How does a small protein hold on to a surface that is part exposed backbone, part grease and part charge? This site, on a bacterial nucleotidyltransferase family protein, presents the edge of a β-strand among nonpolar, acidic and basic side chains. Any polar group that a binder covers here must give up water, and any side chain it brings must fit the space available.

The target's sequence: MNRDFVEMLCALSETGAEFIIVGAHALAAHGHPRATGDLDIWIRPGAENAGRVLRALRKFGAPLLDLTQSDLIRPGTVFQIGTAPSRIDILTTITGVSWEQAWPRRLTVQIEGLEVAVLGREDLVANKRATGRARDRADLILLSEQEE

The starting minibinder, 63 residues long: RKRGEDDKVMLLQPLGEHTFKISDVRKGKSITVTMSNVTFDELEEMMEIYTLAEIAAILKARQ

Structure prediction before any mutation:
């Protein structure tokens, strides 16, 4: 995993932020690695967690300027830092899956000594079905070949 | 660490059913669009590729 990605995950963990890895890195955690230029991080909704995430972003060294705690609470927010191959996306929602559904079903993995939550297989399938882009439909084929 | 000093930093926020605010955080500039023929996912993808000025031009041409 890219060094910038590991440092972001470390910063989030240090502040106690609750987050779930989604997207291509979640697909990789379920056995389907592919080249990706970004890390997609879904954060728990709520003022307390938004504050923790904001502190983590400051520790990471992101240029926050006008970004507020309220922005990180607002549903549907996407905050993108950088460009491929080191882009990091912070999301407050993902399509088709609620936080309350996903959190107890999360996959927990170790990344560089960090315990990190990853979107569970069923929720990753649900998210990709709901999003429905060509890339997502291809990913669904891969996931269905390993039905458990 | 000088992360993001020269990096693109973008924020997308839905404000209503067909209303979105797209911000270039480093430059302190934003646009607000109300358009029924653009989706949140489409805007997110455009943010990956284009600058704020380019997005504004593309959306204006679509109208």
């Amino acid at each position: 995993m890219n060094r910038d990605f590991v440092e972001m995950l470390c910063a989030l963990s240090e502040t106690g932020a609750e987050f779930i890895i989604v997207g291509a890195h979640a697909l990789a955690a379920h056995g389907h690695p592919r080249a990706t230029g970004d890390l997609d991080i879904w954060i728990r909704p709520g003022a307390e967690n938004a504050g923790r995430v904001l502190r983590a972003l400051r520790k990471f060294g992101a240029p926050l300027l006008d970004l507020t705690q309220s922005d990180l609470i607002r549903p549907g927010t996407v905050f993108q830092i950088g460009t491929a191959p080191s882009r990091i996306d912070i999301l407050t929602t993902i399509t088709g899956v609620s936080w309350e559904q996903a959190w107890p079903r999360r996959l927990t993995v170790q990344i560089e000594g960090l315990e990190v939550a990853v979107l569970g297989r069923e929720d990753l399938v649900a998210n990709k079905r709901a999003t429905g882009r060509a890339r997502d439909r291809a990913d669904l084929i891969l996931l269905s070949e390993q039905e458990e | 660490r000088k992360r993001g000093e020269d990096d693109k930093v973008m924020l997308l926020q839905p404000l209503g059913e067909h209303t979105f605010k797209i911000s270039d955080v480093r430059k302190g500039k934003s646009i607000t669009v109300t358009m029924s023929n653009v989706t949140f996912d489409e805007l997110e993808e455009m943010m990956e590729i284009y600058t704020l000025a380019e997005i504004a031009a593309i959306l204006k041409a679509r109208q």

All structures and binding effects here are computed, not measured, and may be mistaken. Each mutant is built from and compared with the incumbent, the best design so far.

Would the mutant with histidine in place of Leu12 and glycine in place of Glu48 bind the target more weakly than the starting design, or more strongly?

Prediction: More weakly, most likely. In the starting binder, Leu12 pairs its backbone with target Val78, while Glu48, on the first helix, forms a salt bridge with target Arg87. The mutant cannot be placed reliably on the target, so its contacts are unknown. A polar ring may disturb the strand, or glycine may loosen the helix. Neither substitution is kept.

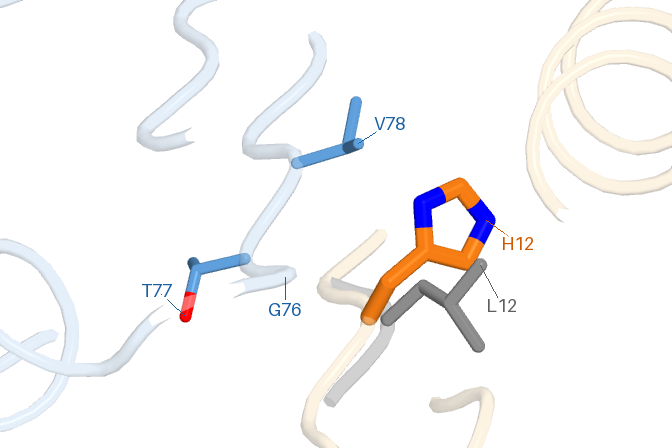
Histidine in place of binder Leu12 near target Gly76, Thr77 and Val78, with the old side chain gray, the new one orange and the target's residues blue. Each close-up shows one of several predicted models, with close polar atoms joined by dashes; a bond that most other predictions lack is treated as absent in the text.

Is there any binding benefit from valine in place of Leu11?

Prediction: No benefit, no harm. From the binder's first strand, leucine reaches target Leu67, Asp71 and Phe79. The shorter valine keeps only Phe79, which suggests that the extra reach contributes little. Leu11 stays.

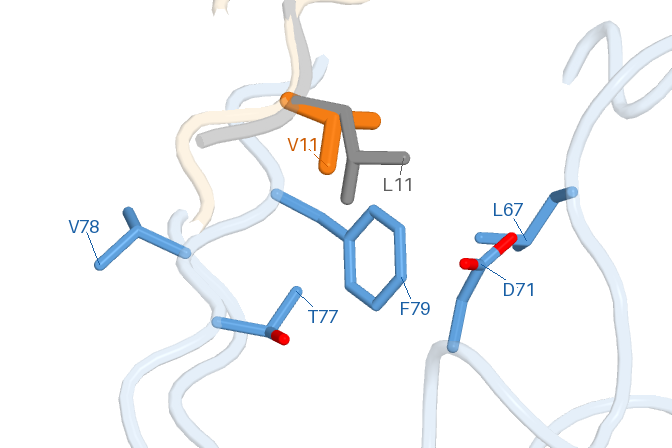
Valine in place of binder Leu11, with target Leu67, Asp71 and Phe79.

Should glutamine in place of Lys8 be avoided?

Prediction: Not necessarily; it looks neutral. This binder loop residue makes a backbone hydrogen bond with target Gly82, and glutamine preserves it. Lysine's contact with target Thr83 disappears at no apparent net cost. The incumbent is unchanged.

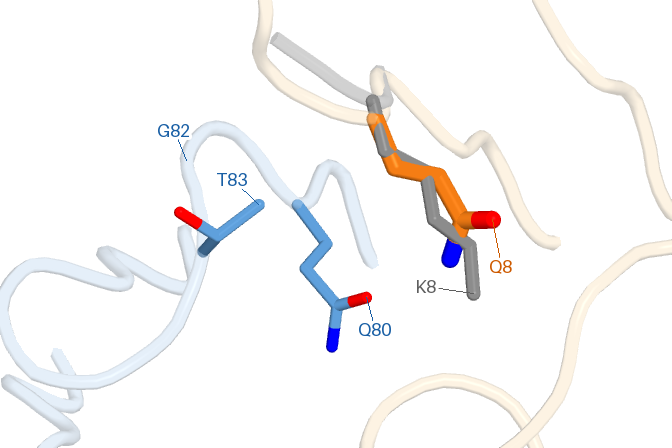
Glutamine in place of binder Lys8, with target Gln80, Gly82 and Thr83.

How would binding shift if the binder took on asparagine in place of Met10 and serine in place of Phe40?

Prediction: It would probably not shift. Binder strand position 10 pairs with target Gln80 through its backbone, with either side chain. On the helix, Phe40 rests against target Gly76 and Val78, whereas the small serine finds no lasting partner. That packing seems dispensable, unless asparagine compensates for it. The pair is not carried forward.

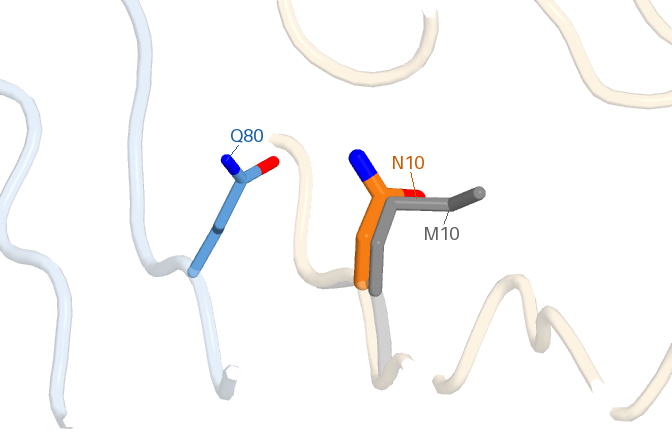
Asparagine in place of binder Met10, beside target Gln80.

If the binder carried methionine in place of Gln13, would its binding get stronger?

Prediction: No, it would stay about the same. Glutamine, on the binder's strand, hydrogen-bonds to target Asp71. Methionine instead lies against target Asp71, Arg74 and Thr77, and the salt bridge from binder Arg1 to target Glu7 is lost. New packing may roughly repay the polar contacts. Gln13 remains.

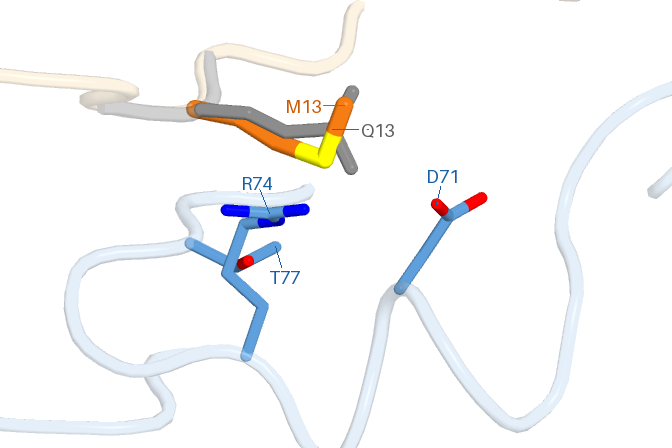
Methionine in place of binder Gln13, with target Asp71, Arg74 and Thr77.

Would the mutant with valine in place of Arg26 bind more weakly than the incumbent, or more strongly?

Prediction: Probably neither; the two are roughly equal. Both side chains touch target Pro63 from a binder loop. A proline ring offers nonpolar surface, so arginine's charge is apparently unnecessary here. The starting design is still the incumbent.

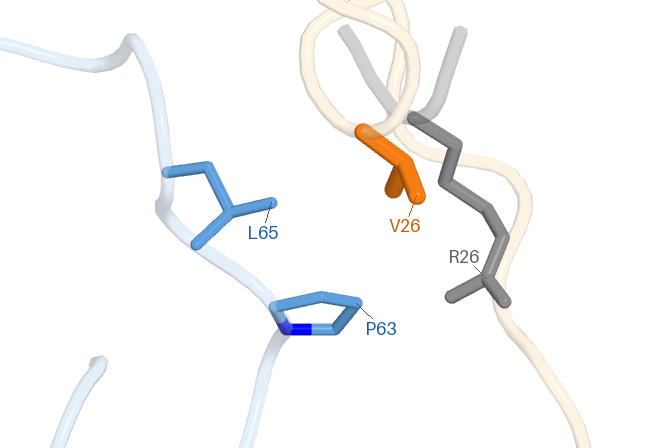
Valine in place of binder Arg26, with target Pro63 and Leu65.

Does tyrosine in place of Arg3 bring any binding benefit?

Prediction: Yes, a large one. Arginine, in the binder's opening loop, forms salt bridges with target Asp4 and Glu7, and both touches target Phe60 and bonds to its backbone. Tyrosine settles among target Phe60, Ile81, Gly82, Ser86 and Ile88, with a hydrogen bond to the Ser86 backbone. Burying a ring in this largely nonpolar pocket plausibly pays better than salt bridges that compete with water. Binder Asp41 also gains contacts with target Thr95 and Thr131. This mutant becomes the incumbent.

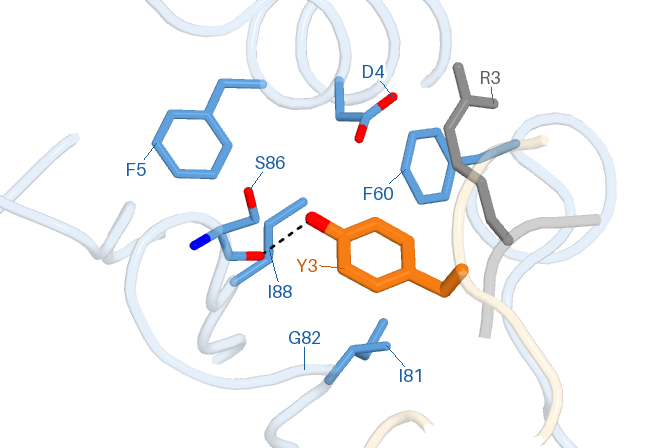
Tyrosine in place of binder Arg3, with target Asp4, Phe60, Ile81, Ser86 and Ile88.

Should phenylalanine in place of Tyr3 be avoided?

Prediction: No, it is expected to boost binding. Without its hydroxyl, the ring loses the bond to target Ser86 and shifts toward target Gly61, Ala62 and Pro63, retaining Phe60 and Ile81. Binder Arg1 gains packing and a backbone hydrogen bond with target Phe60, so the advantage may come from the whole loop resettling. Phe3 is carried forward.

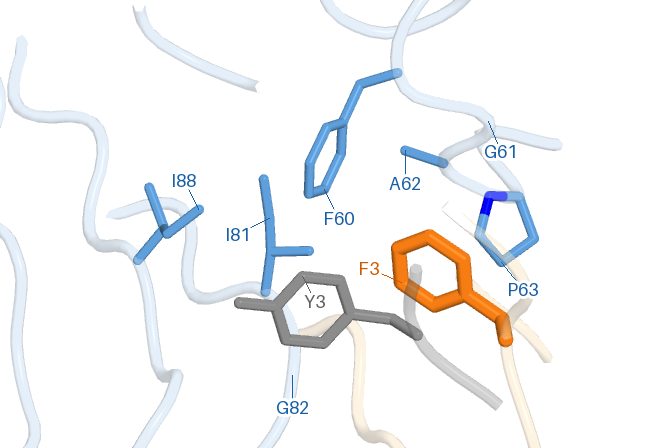
Phenylalanine in place of binder Tyr3, with target Phe60, Gly61, Ala62, Pro63 and Ile81.

How would binding shift with tyrosine in place of Phe3 and glutamine in place of Pro14?

Prediction: It would probably strengthen. Tyrosine recovers its bond to target Ser86 while keeping contact with Pro63. On the binder's strand, Pro14 only leans on target Gly76, whereas glutamine also pairs with its backbone. Proline lacks an amide hydrogen, so replacing it plausibly extends the strand pairing. Gln14 is also the sole difference from the earlier Tyr3 incumbent, which points to it as the useful change. Both substitutions are kept.

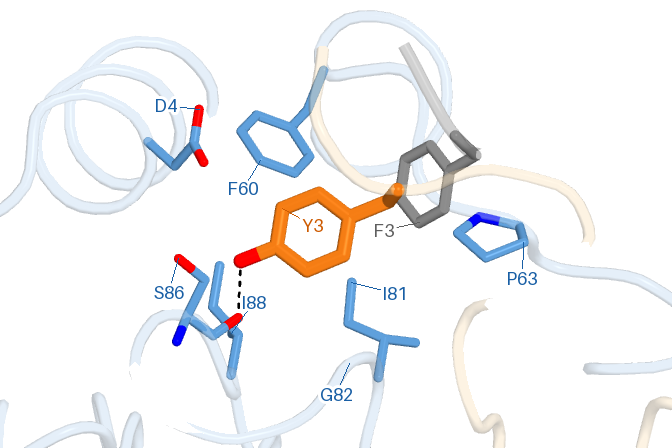
Tyrosine in place of binder Phe3, with target Phe60, Pro63, Ile81, Ser86 and Ile88.

If the binder carried tyrosine in place of Glu44, would it bind more strongly?

Prediction: No, binding would stay about level. This glutamate on the binder's helix touches target Val78 and sits near the like charges of target Asp40 and Asp89. Tyrosine hydrogen-bonds to both acids and extends the packing to target Leu91. However, binder Asp41 and Glu45 lose their links to target Arg133 and Arg135, respectively, perhaps cancelling the gain. Glu44 stays.

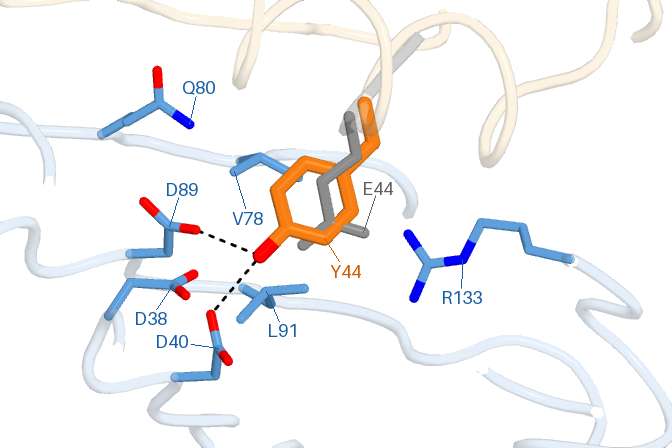
Tyrosine in place of binder Glu44, with target Asp40, Val78, Asp89 and Leu91.

Would valine in place of Leu12 make binding weaker than the incumbent's, or stronger?

Prediction: Weaker, most likely. The incumbent's leucine both pairs with the backbone of target Val78 and nestles against that residue. Valine keeps only the hydrogen bonding, and binder Glu44 also loses touch with Val78. Although valine generally suits strands, it seems too short here. Leu12 is retained.

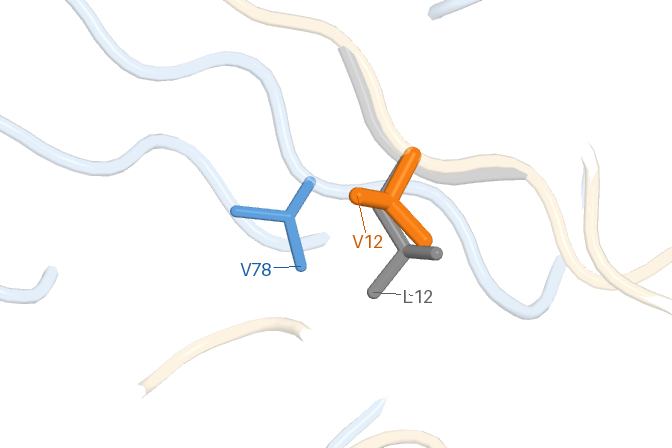
Valine in place of binder Leu12, beside target Val78.

Is there any binding benefit from combining tyrosine in place of Lys8, histidine in place of Met47 and tyrosine in place of Glu48?

Prediction: None; the combination is a severe liability. Binder Tyr8 keeps the backbone bond to target Gly82 and meets Gln80 and Arg87. Binder Tyr48 lies against target Asp38 and Arg87 but lacks glutamate's salt bridge to Arg135. Where binder Met47 pressed on target Gln80, histidine only grazes it and Val78. Binder Tyr3 also loses its hold on target Ser86. The new rings may crowd the interface, though none can be blamed alone. The incumbent stands.

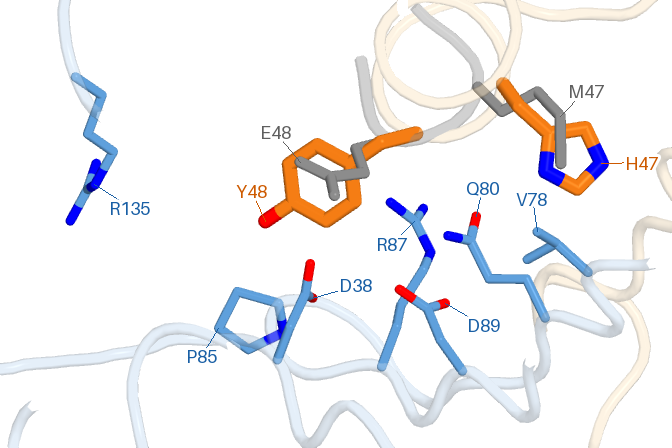
Tyrosine in place of binder Glu48 and histidine in place of binder Met47, with target Asp38, Val78, Gln80, Arg87 and Arg135.

Should a mutant with asparagine in place of Tyr3, histidine in place of Leu11 and tyrosine in place of Arg26 be avoided?

Prediction: Yes, binding drops sharply. In the incumbent, Tyr3 fills the pocket by target Phe60, Leu11 covers target Phe79, and Arg26 meets target Pro63 and Leu65. The mutant yields no trustworthy bound arrangement. Losing the ring at position 3 is a plausible cause, but the other substitutions may share responsibility. None is kept.

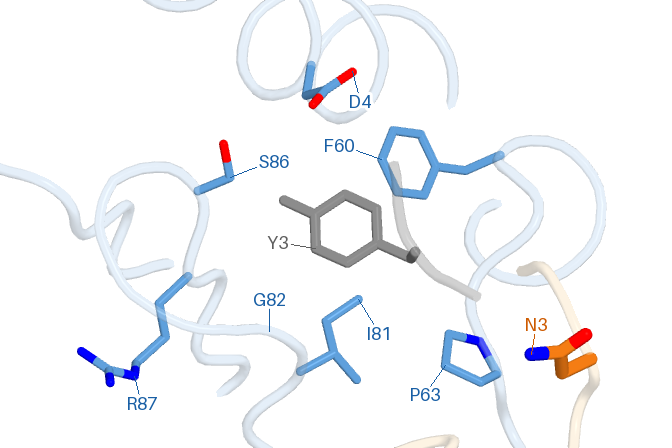
Asparagine in place of binder Tyr3, overlaid on the incumbent's pose, with target Phe60, Pro63, Ile81 and Ser86.

How would binding shift if the binder took on phenylalanine in place of both Tyr3 and Gln13?

Prediction: It would likely weaken a great deal. Binder Phe3 stays in the pocket without the bond to target Ser86. Binder Phe13 trades the hydrogen bond to target Asp71 for packing against Asp71, Arg74 and Thr77. Since Phe3 was favored earlier, suspicion falls on the rigid ring at position 13, or on the changed background. Methionine touched the same residues harmlessly, however, so the contacts do not explain the size of the loss. The incumbent stays.

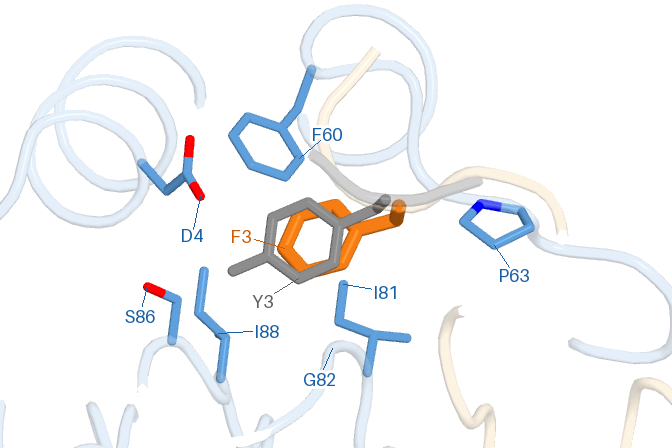
Phenylalanine in place of binder Tyr3, with target Phe60, Pro63, Ile81, Ser86 and Ile88.

If the binder carried isoleucine in place of Gln13, would its binding get stronger?

Prediction: No, it would remain much the same. Isoleucine gives up the hydrogen bond to target Asp71 and touches target Arg74 instead. As with methionine, that bond appears replaceable by aliphatic packing. Gln13 is retained.

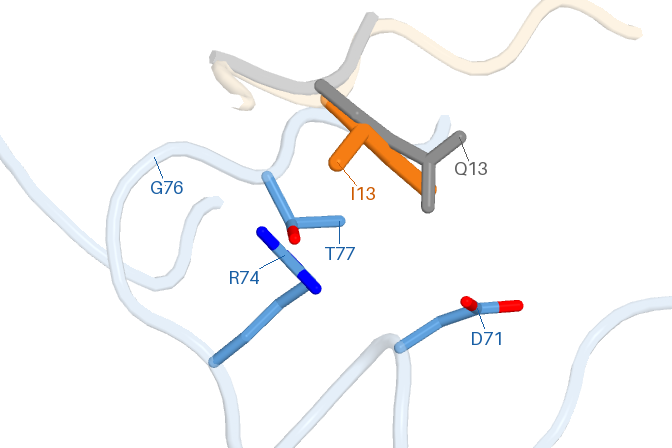
Isoleucine in place of binder Gln13, with target Asp71, Arg74 and Thr77.

Would the mutant with tyrosine in place of Leu12 bind more weakly than the incumbent, or more strongly?

Prediction: Far more weakly, most likely. Tyrosine keeps leucine's contacts with target Val78 and adds packing and a hydrogen bond with target Gln80. Yet on the binder's helix, Asp41, Glu44 and Glu45 lose contacts with target Arg133, Val78 and Arg135, respectively. The larger ring may displace the helix. Together with the valine result, this suggests a narrow size preference. Leu12 stays.

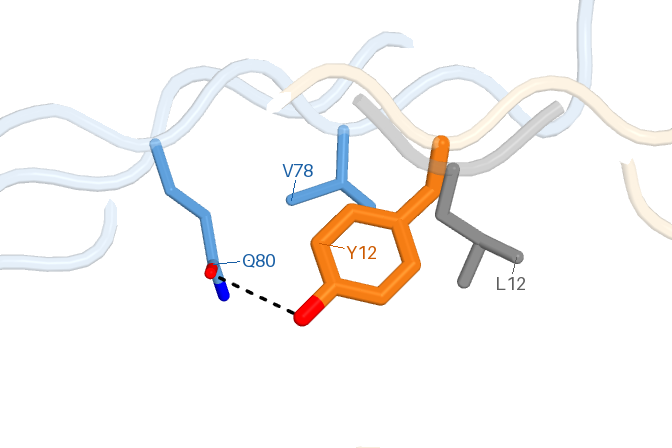
Tyrosine in place of binder Leu12, with target Val78 and Gln80.

Does any binding benefit come from serine in place of Arg1, leucine in place of Val25 and lysine in place of Glu48?

Prediction: Yes, a benefit is expected. The incumbent's Arg1 has no stable partner, while serine hydrogen-bonds to the backbone of target Gly61. In another binder loop, Leu25 keeps valine's contact with target Leu65 and also reaches Phe79. Binder Lys48 forms salt bridges with target Asp38 and Asp89, where glutamate faced like charges, but gives up the bridge to target Arg135. Each change is chemically plausible, and this mutant cannot separate them. All three pass into the new incumbent.

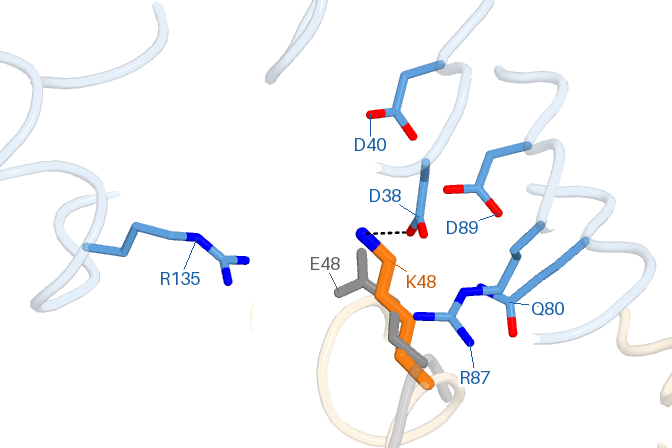
Lysine in place of binder Glu48, with target Asp38, Arg87, Asp89 and Arg135.

Should glutamate in place of Lys48 be avoided?

Prediction: Not necessarily; the reversal is about neutral. Glutamate again sits near target Asp38 and Asp89, but it regains the salt bridge to target Arg135 and adds a backbone hydrogen bond with Arg87. This mixed patch seems to accommodate either charge, so the preceding gain more likely comes from binder Ser1, Leu25 or both. Lys48 remains.

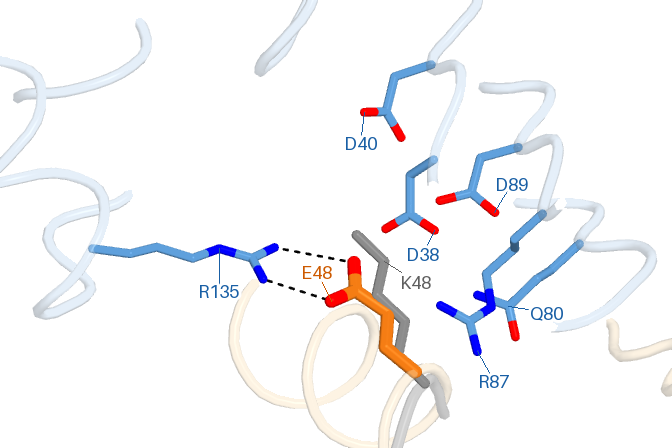
Glutamate in place of binder Lys48, with target Asp38, Arg87, Asp89 and Arg135.

The best design overall differs from the start by Ser1, Tyr3, Gln14, Leu25 and Lys48. Its interface is modelled with confidence, and its predicted binding is far better than the starting design's.

Its sequence: SKYGEDDKVMLLQQLGEHTFKISDLRKGKSITVTMSNVTFDELEEMMKIYTLAEIAAILKARQ

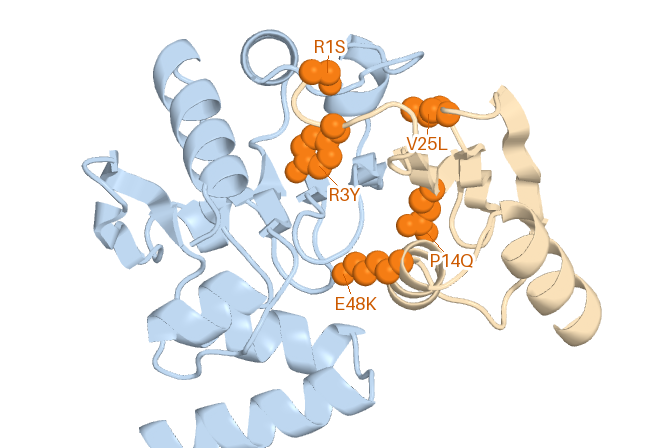
The whole final complex, with the target pale blue, the binder pale orange and side chains that differ from the start as orange spheres.

The predictions favor, above all, an aromatic ring at binder position 3, either tyrosine or phenylalanine, against target Phe60 and Ile81. They also favor backbone pairing from binder positions 8, 10, 12 and 14 to target Gly82, Gln80, Val78 and Gly76, with glutamine preferred over proline at 14. Position 12 does best with leucine, ahead of both the smaller valine and the larger tyrosine. Serine at 1 and leucine at 25 are favored as part of a group, their separate shares unknown.

There is latitude elsewhere in the binder: leucine or valine at 11, glutamine or an aliphatic side chain at 13, arginine or valine at 26, and either charge at 48. The predictions counsel against the combinations that include asparagine at 3, phenylalanine at 13, histidine at 12 with glycine at 48, or rings at 8, 47 and 48 together. Added local contacts appear to be a poor bargain when they unsettle the binder's helix or its aromatic anchor.